# Substitutions in a minibinder against a streptococcal PRD domain-containing protein

The target is a PRD domain-containing protein from a Streptococcus species.

Target sequence: MLIKKILNNNIVVTENSDGIEQVVCGRGIAYNKRPGSEIDESQVNQIFVLKSDHQNKRCQEIISSIPLEYIDLADRVIDLIKMDLGKKVNDTIYITLSDHLLTAIERAKEGVNLTNTMLWEIQHYYDVEFTIAKKVLRVIEDSIGIALAEDEAGFIALLL

Starting binder sequence: DDDDDDDDEFFERMRYFLEEAYEYAEYRYRRYARITGDEEVLDDLNDKYQEAMDLLEEVRRNPDGREELLKKLKEFFKLLFQ

Predicted starting complex, target first:
Amino acid sequence: MLIKKILNNNIVVTENSDGIEQVVCGRGIAYNKRPGSEIDESQVNQIFVLKSDHQNKRCQEIISSIPLEYIDLADRVIDLIKMDLGKKVNDTIYITLSDHLLTAIERAKEGVNLTNTMLWEIQHYYDVEFTIAKKVLRVIEDSIGIALAEDEAGFIALLL
Amino acid sequence: DDDDDDDDEFFERMRYFLEEAYEYAEYRYRRYARITGDEEVLDDLNDKYQEAMDLLEEVRRNPDGREELLKKLKEFFKLLFQ
Repeated sequence: MLIKKILNNNIVVTENSDGIEQVVCGRGIAYNKRPGSEIDESQVNQIFVLKSDHQNKRCQEIISSIPLEYIDLADRVIDLIKMDLGKKVNDTIYITLSDHLLTAIERAKEGVNLTNTMLWEIQHYYDVEFTIAKKVLRVIEDSIGIALAEDEAGFIALLL
Repeated sequence: DDDDDDDDEFFERMRYFLEEAYEYAEYRYRRYARITGDEEVLDDLNDKYQEAMDLLEEVRRNPDGREELLKKLKEFFKLLFQ
């Protein structure tokens, strides 16, 4: 795979054999690389193929604005989700969750906390997802020292 | 009745949830608009929110079960973050 665009040290844009743009994530995948270089496929952790040009463009712009420490955090969170759900996390969940986490953390830093009035129902009807979401909050607190309210686990559960 | 009060309270909590979900998504959409210069994404958000409120009122008039409404709620929440 040849690098078309470098978003950060861990994220590049490539094209697959069908000419479709992919967002390729992997630790240090862009280290000492330039557009036109080949990637080391052993470093690839995740490949995203977006279904529409609008989603792909939005994904690239959102990801390019995310500080590196949040990219590392999202990678750890997604590994947890994959293990606990026991199935593949599709490209849409990875992107929406990563952007959601950035937004939630930024909002919490500004002291804005939203109330989830459907929290009881989410706990009862989406118990597996809610349990995973609470673990996600713990990973965030352990990683960056920010404690998000349990209401946030309710929102995260709805994305899974 | 008491049973009717429980249903009314459920729908009011769901309406409030949708208002909070809109505010939650607006924070993200404002950030996206700033980065890209594309303010039309805010119009898209408002359209999605109106569709969700219309759906809530439709189900309110013809409620068959809370589980089905919660499934639609989950689909809506994912739609806001696409």

All structures and outcomes here are computational predictions, and none has been tested experimentally.

## Design 1: arginine 13 to isoleucine

Given arginine 13 to isoleucine, in the binder's first helix, predicted binding is diminished. Arg13 hydrogen-bonds with the target's Thr117, rests against Met118 and forms a salt bridge with Glu121. Isoleucine only grazes Thr117 and Met118, and the pose shifts. A short, nonpolar side chain probably cannot replace arginine's reach and charge, so the starting design remains the current lead.

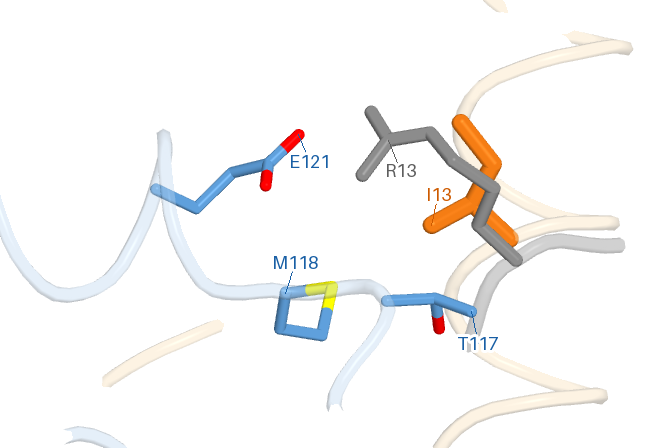
Arginine 13 (gray) to isoleucine (orange), with the target's Thr117, Met118 and Glu121 in blue. The close-ups each come from a single predicted structure, whose polar contacts are dashed; the text goes by what most predictions agree on, which may be fewer bonds.

## Design 2: phenylalanine 77 to tyrosine

For phenylalanine 77 to tyrosine, in the third helix, the computed result is a gain in binding. Phe77 lies against the target's Phe155, Leu158 and Leu159. Tyrosine keeps these contacts and also touches and hydrogen-bonds to His100. Its hydroxyl appears to find a polar partner at the edge of a hydrophobic patch. This design becomes the current lead.

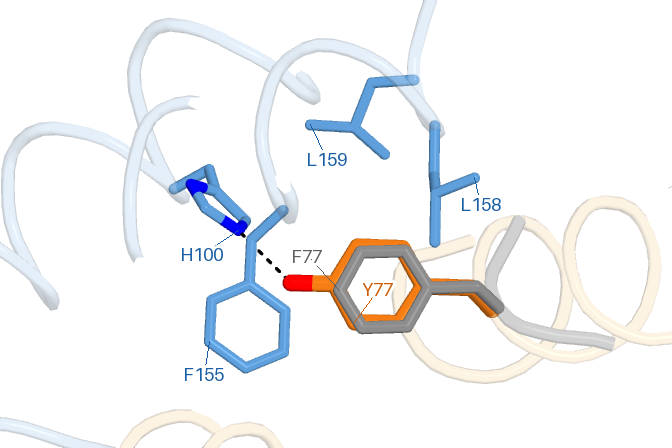
Phenylalanine 77 to tyrosine, with the target's His100, Phe155, Leu158 and Leu159.

## Design 3: glutamate 67 to valine

The glutamate 67 to valine variant is expected to bind about as well as the current lead. Glu67, in the third helix, touches the target's Tyr125, whereas valine makes no lasting contact. The binder's Leu73 gains contacts with the target's Ile122 and Leu158, which may compensate. The substitution is not kept.

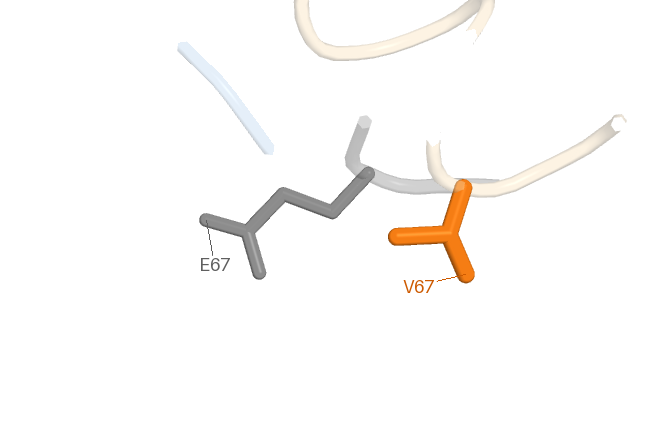
Glutamate 67 to valine, with the old binder overlaid on the new pose and no target residue near enough to draw.

## Design 4: valine 41 to tryptophan

In the modelled complex, the valine 41 to tryptophan variant binds about as favorably as the current lead. Val41, in the second helix, just brushes the target's Arg58, while the larger tryptophan lies against Arg58 and Ile62. The added contact brings no evident benefit, and valine stays.

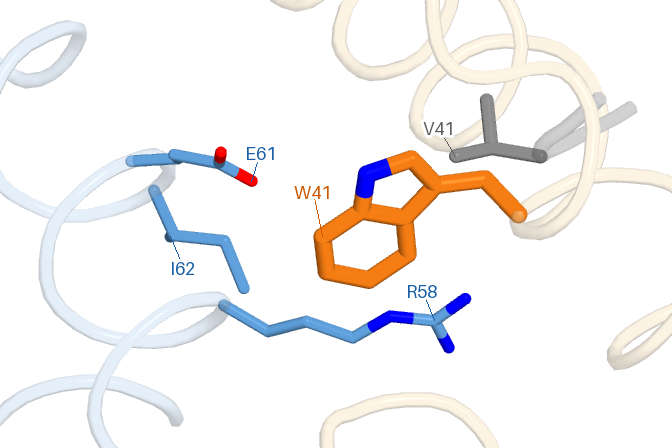
Valine 41 to tryptophan, with the target's Arg58, Glu61 and Ile62.

## Design 5: phenylalanine 81 to tryptophan

Given phenylalanine 81 to tryptophan, at the end of the third helix, predicted binding improves. In the current lead, Phe81 contacts the target's His100. Tryptophan extends across Asp99, His100, Thr103 and Leu159. Its broad indole ring plausibly covers this partly polar surface better, even though the binder's Tyr24 loses a hydrogen bond to His100. This design, which also carries Tyr77, becomes the current lead.

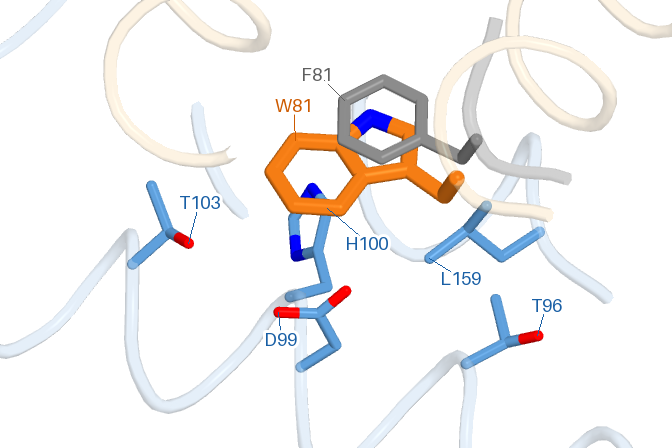
Phenylalanine 81 to tryptophan, with the target's Thr96, Asp99, His100, Thr103 and Leu159.

## Design 6: leucine 70 to glutamate

For leucine 70 to glutamate, in the third helix, the computed result is a large loss in binding. Leu70 nestles among the target's Glu121, Ile122, Tyr125 and Tyr126. Glutamate keeps only Tyr125, and the binder's Phe10 and Arg13 lose contacts with the target's Met118 and Thr117, respectively. A carboxylate is costly to bury and may be repelled by Glu121. Leucine stays.

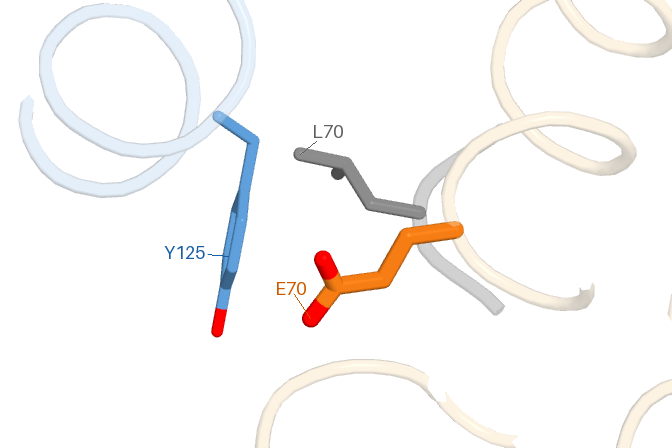
Leucine 70 to glutamate, with the target's Tyr125 and the old binder overlaid on the new pose.

## Design 7: aspartate 2 to leucine

The aspartate 2 to leucine variant is expected to bind much as the current lead does. At the very start of the first helix, neither side chain engages the target consistently, which probably explains why trading charge for hydrophobicity matters so little. The substitution is dropped.

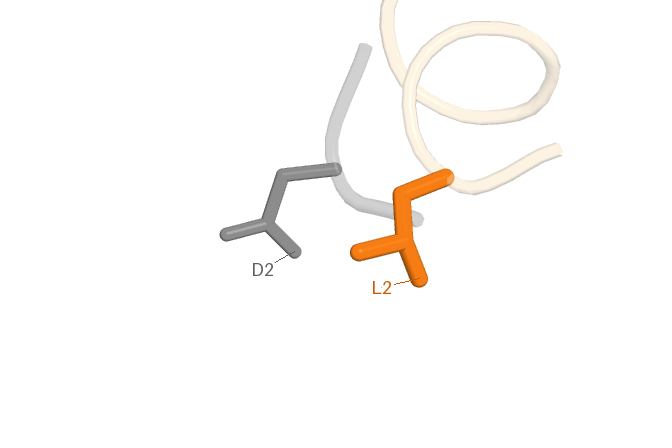
Aspartate 2 to leucine, with no target residue close enough to show.

## Design 8: aspartate 44 to glutamate

In the modelled complex, the aspartate 44 to glutamate variant binds on a par with the current lead. Asp44, in the second helix, has no stable target partner, while the longer glutamate forms a salt bridge with the target's Arg58. However, the binder's Lys48 also comes near that arginine, and repulsion may offset the attraction. Aspartate stays.

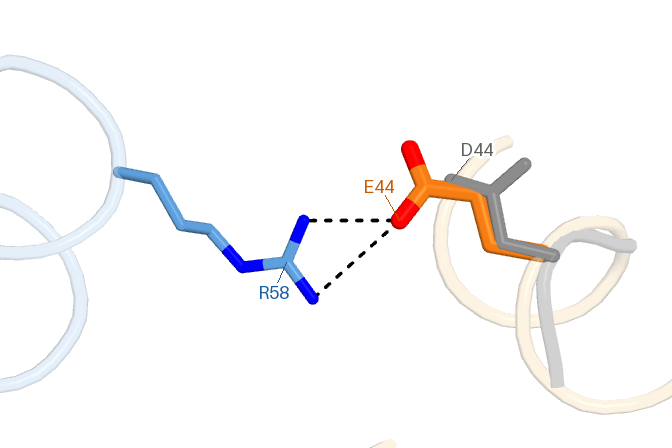
Aspartate 44 to glutamate, with the target's Arg58.

## Design 9: tryptophan 81 to tyrosine

Given tryptophan 81 to tyrosine, predicted binding is greatly diminished. Tyrosine keeps the target's Leu159, reaches Thr96 and hydrogen-bonds to His100, but gives up tryptophan's packing against Asp99, His100 and Thr103. The binder's Arg13, Phe17 and Tyr24 also lose contacts. The hydroxyl that suits position 77 seems no replacement for indole coverage here, and Trp81 is retained.

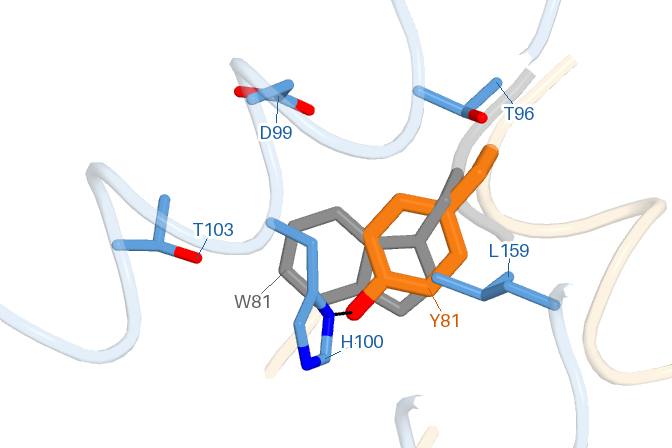
Tryptophan 81 to tyrosine, with the target's Thr96, Asp99, His100, Thr103 and Leu159.

## Design 10: leucine 70 to methionine

For leucine 70 to methionine, the computed binding result is parity with the current lead. Methionine preserves contact with the target's Glu121, Ile122 and Tyr125, adds Met118 and makes a backbone hydrogen bond with Tyr126. Taken with the glutamate variant, this suggests that the site needs hydrophobic bulk but accepts different shapes. Leucine stays.

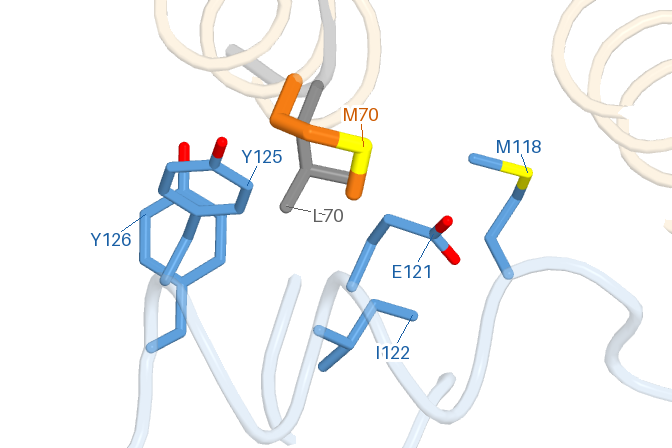
Leucine 70 to methionine, with the target's Met118, Glu121, Ile122, Tyr125 and Tyr126.

## Design 11: phenylalanine 10 to isoleucine

The phenylalanine 10 to isoleucine variant is expected to match the current lead in binding. Phe10, in the first helix, rests on the target's Met118 and Glu121, which isoleucine scarcely reaches. New salt bridges, from the binder's Glu20 and Arg66 to the target's Arg107 and Glu121, respectively, may make up the difference. The substitution is not kept.

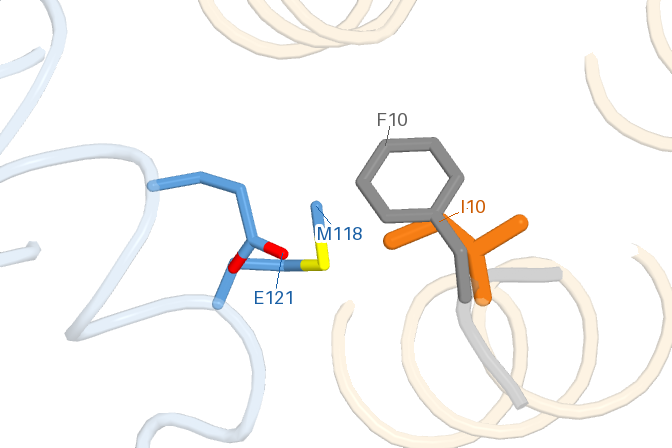
Phenylalanine 10 to isoleucine, with the target's Met118 and Glu121.

## Design 12: tyrosine 77 to serine

In the modelled complex, the tyrosine 77 to serine variant binds far less favorably than the current lead. Serine touches only the target's Leu158, losing Phe155, Leu159 and the hydrogen bond to His100. Both side chains carry a hydroxyl, so the ring is probably essential for filling the patch and placing that group within reach. Tyr77 is retained.

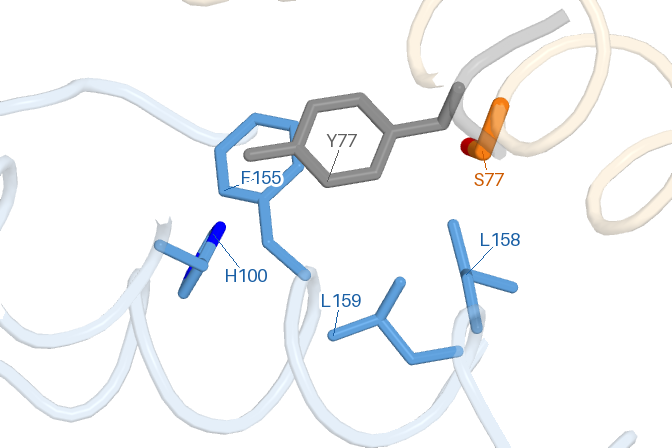
Tyrosine 77 to serine, with the target's His100, Phe155, Leu158 and Leu159.

## Design 13: tyrosine 16 to tryptophan

Given tyrosine 16 to tryptophan, in the first helix, predicted binding is essentially unaltered. Both rings lie against the target's loop residue Thr117. Unlike at position 81, the larger ring finds no new partner, and tyrosine stays.

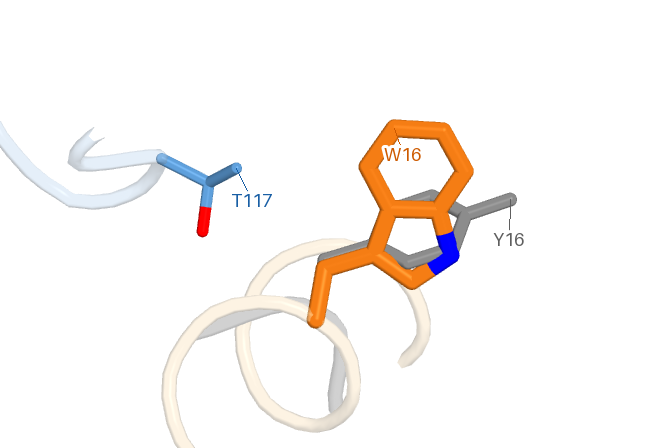
Tyrosine 16 to tryptophan, with the target's Thr117.

## Design 14: tryptophan 81 to asparagine

For tryptophan 81 to asparagine, the computed result is a loss in binding. The small amide keeps the target's Leu159 but loses Asp99, His100 and Thr103, again pointing to the value of broad coverage. The contacts do not explain why asparagine costs less than tyrosine. The current lead stands.

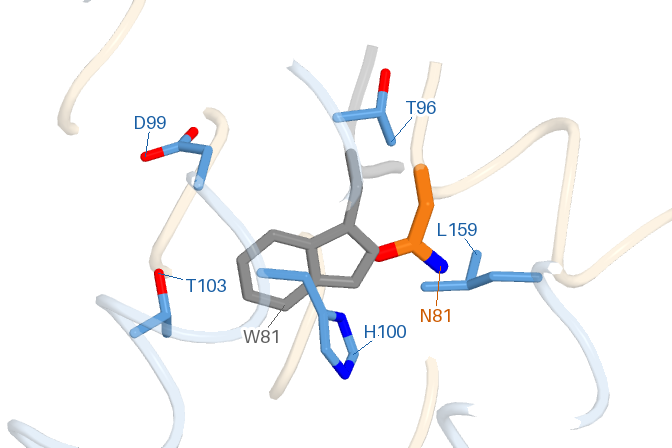
Tryptophan 81 to asparagine, with the target's Thr96, Asp99, His100, Thr103 and Leu159.

## Design 15: glutamate 20 to threonine

The glutamate 20 to threonine variant is expected to bind about as tightly as the current lead. Glu20, in the first helix, skims the target's loop residues Leu114 and Thr115. Threonine settles against Leu114, but this small contact apparently adds little, and it is not kept.

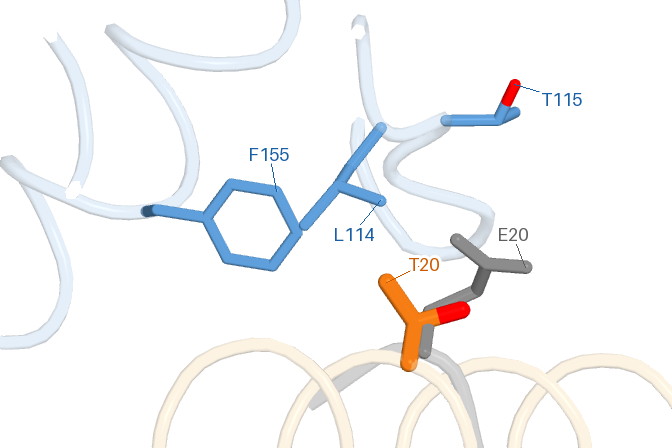
Glutamate 20 to threonine, with the target's Leu114, Thr115 and Phe155.

## Design 16: tyrosine 32 to asparagine

In the modelled complex, the tyrosine 32 to asparagine variant binds comparably to the current lead. Either side chain, late in the first helix, contacts the target's Ile62, and in the variant the binder's Arg31 gains a salt bridge with the target's Glu106. The ring seems dispensable, but removing it gives no advantage, so tyrosine stays.

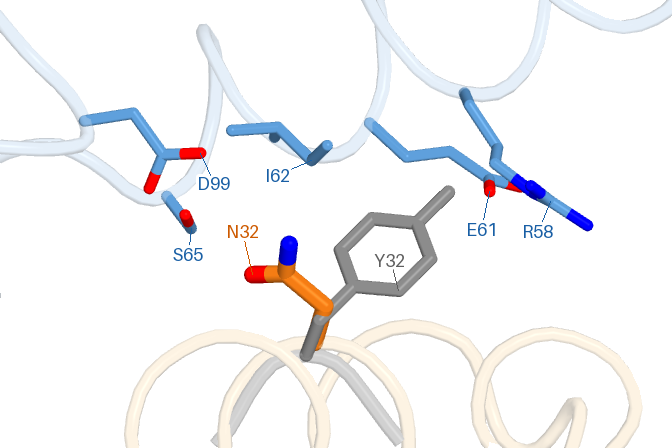
Tyrosine 32 to asparagine, with the target's Arg58, Glu61, Ile62, Ser65 and Asp99.

## Design 17: glutamate 20 to tryptophan

Given glutamate 20 to tryptophan, predicted binding is about the same. Tryptophan lies against the target's Leu114 and Thr115, which glutamate only skims. Charged, small and bulky side chains all fare alike here, suggesting a permissive position. Glutamate stays.

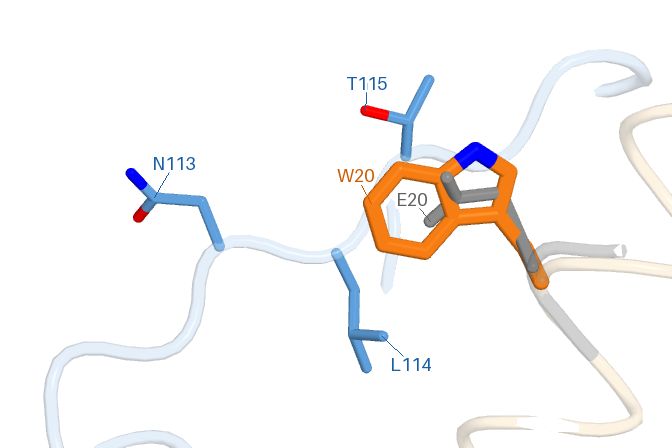
Glutamate 20 to tryptophan, with the target's Asn113, Leu114 and Thr115.

## The final design and what the target wants

The best design overall is design 5, combining phenylalanine 77 to tyrosine with phenylalanine 81 to tryptophan. It is predicted to bind far better than the starting design, with a confidently modelled interface.

Final binder sequence: DDDDDDDDEFFERMRYFLEEAYEYAEYRYRRYARITGDEEVLDDLNDKYQEAMDLLEEVRRNPDGREELLKKLKEFYKLLWQ

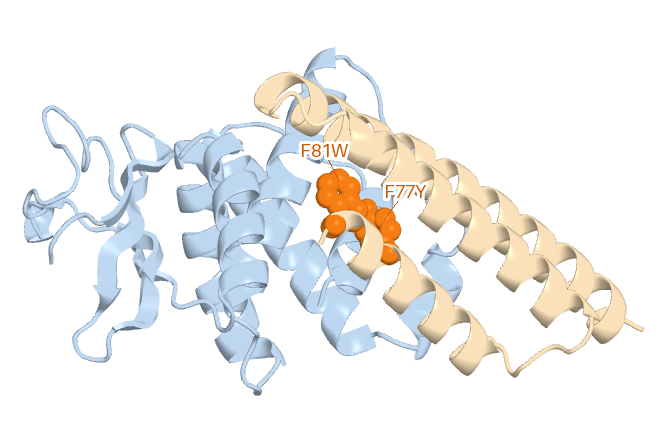
The final complex, with the target in pale blue, the binder in pale orange and the side chains that differ from the start as orange spheres.

The predictions favor a binder whose third helix presents large side chains to the target. Position 77 does best with tyrosine, whose ring covers the target's Phe155, Leu158 and Leu159 while its hydroxyl can reach His100. Position 81 does best with tryptophan, spanning the target's Asp99, His100, Thr103 and Leu159. Position 70 suits leucine or methionine, beside the target's Ile122 and Tyr125.

On the first helix, the predictions favor keeping Arg13 against the target's Thr117 and Glu121. The binder's Phe17, Tyr24 and Tyr27 add aromatic contacts, and Arg28 and Arg31 pair with the target's Asp99, although these positions are not tested by substitution.

The changes to avoid, according to the predictions, are a negative charge at binder position 70, loss of the ring at 77, a smaller side chain at 81 and a short hydrophobic one at 13. The substitutions tried at positions 2, 10, 16, 20, 32, 41, 44 and 67 make little predicted difference, even when they add contacts.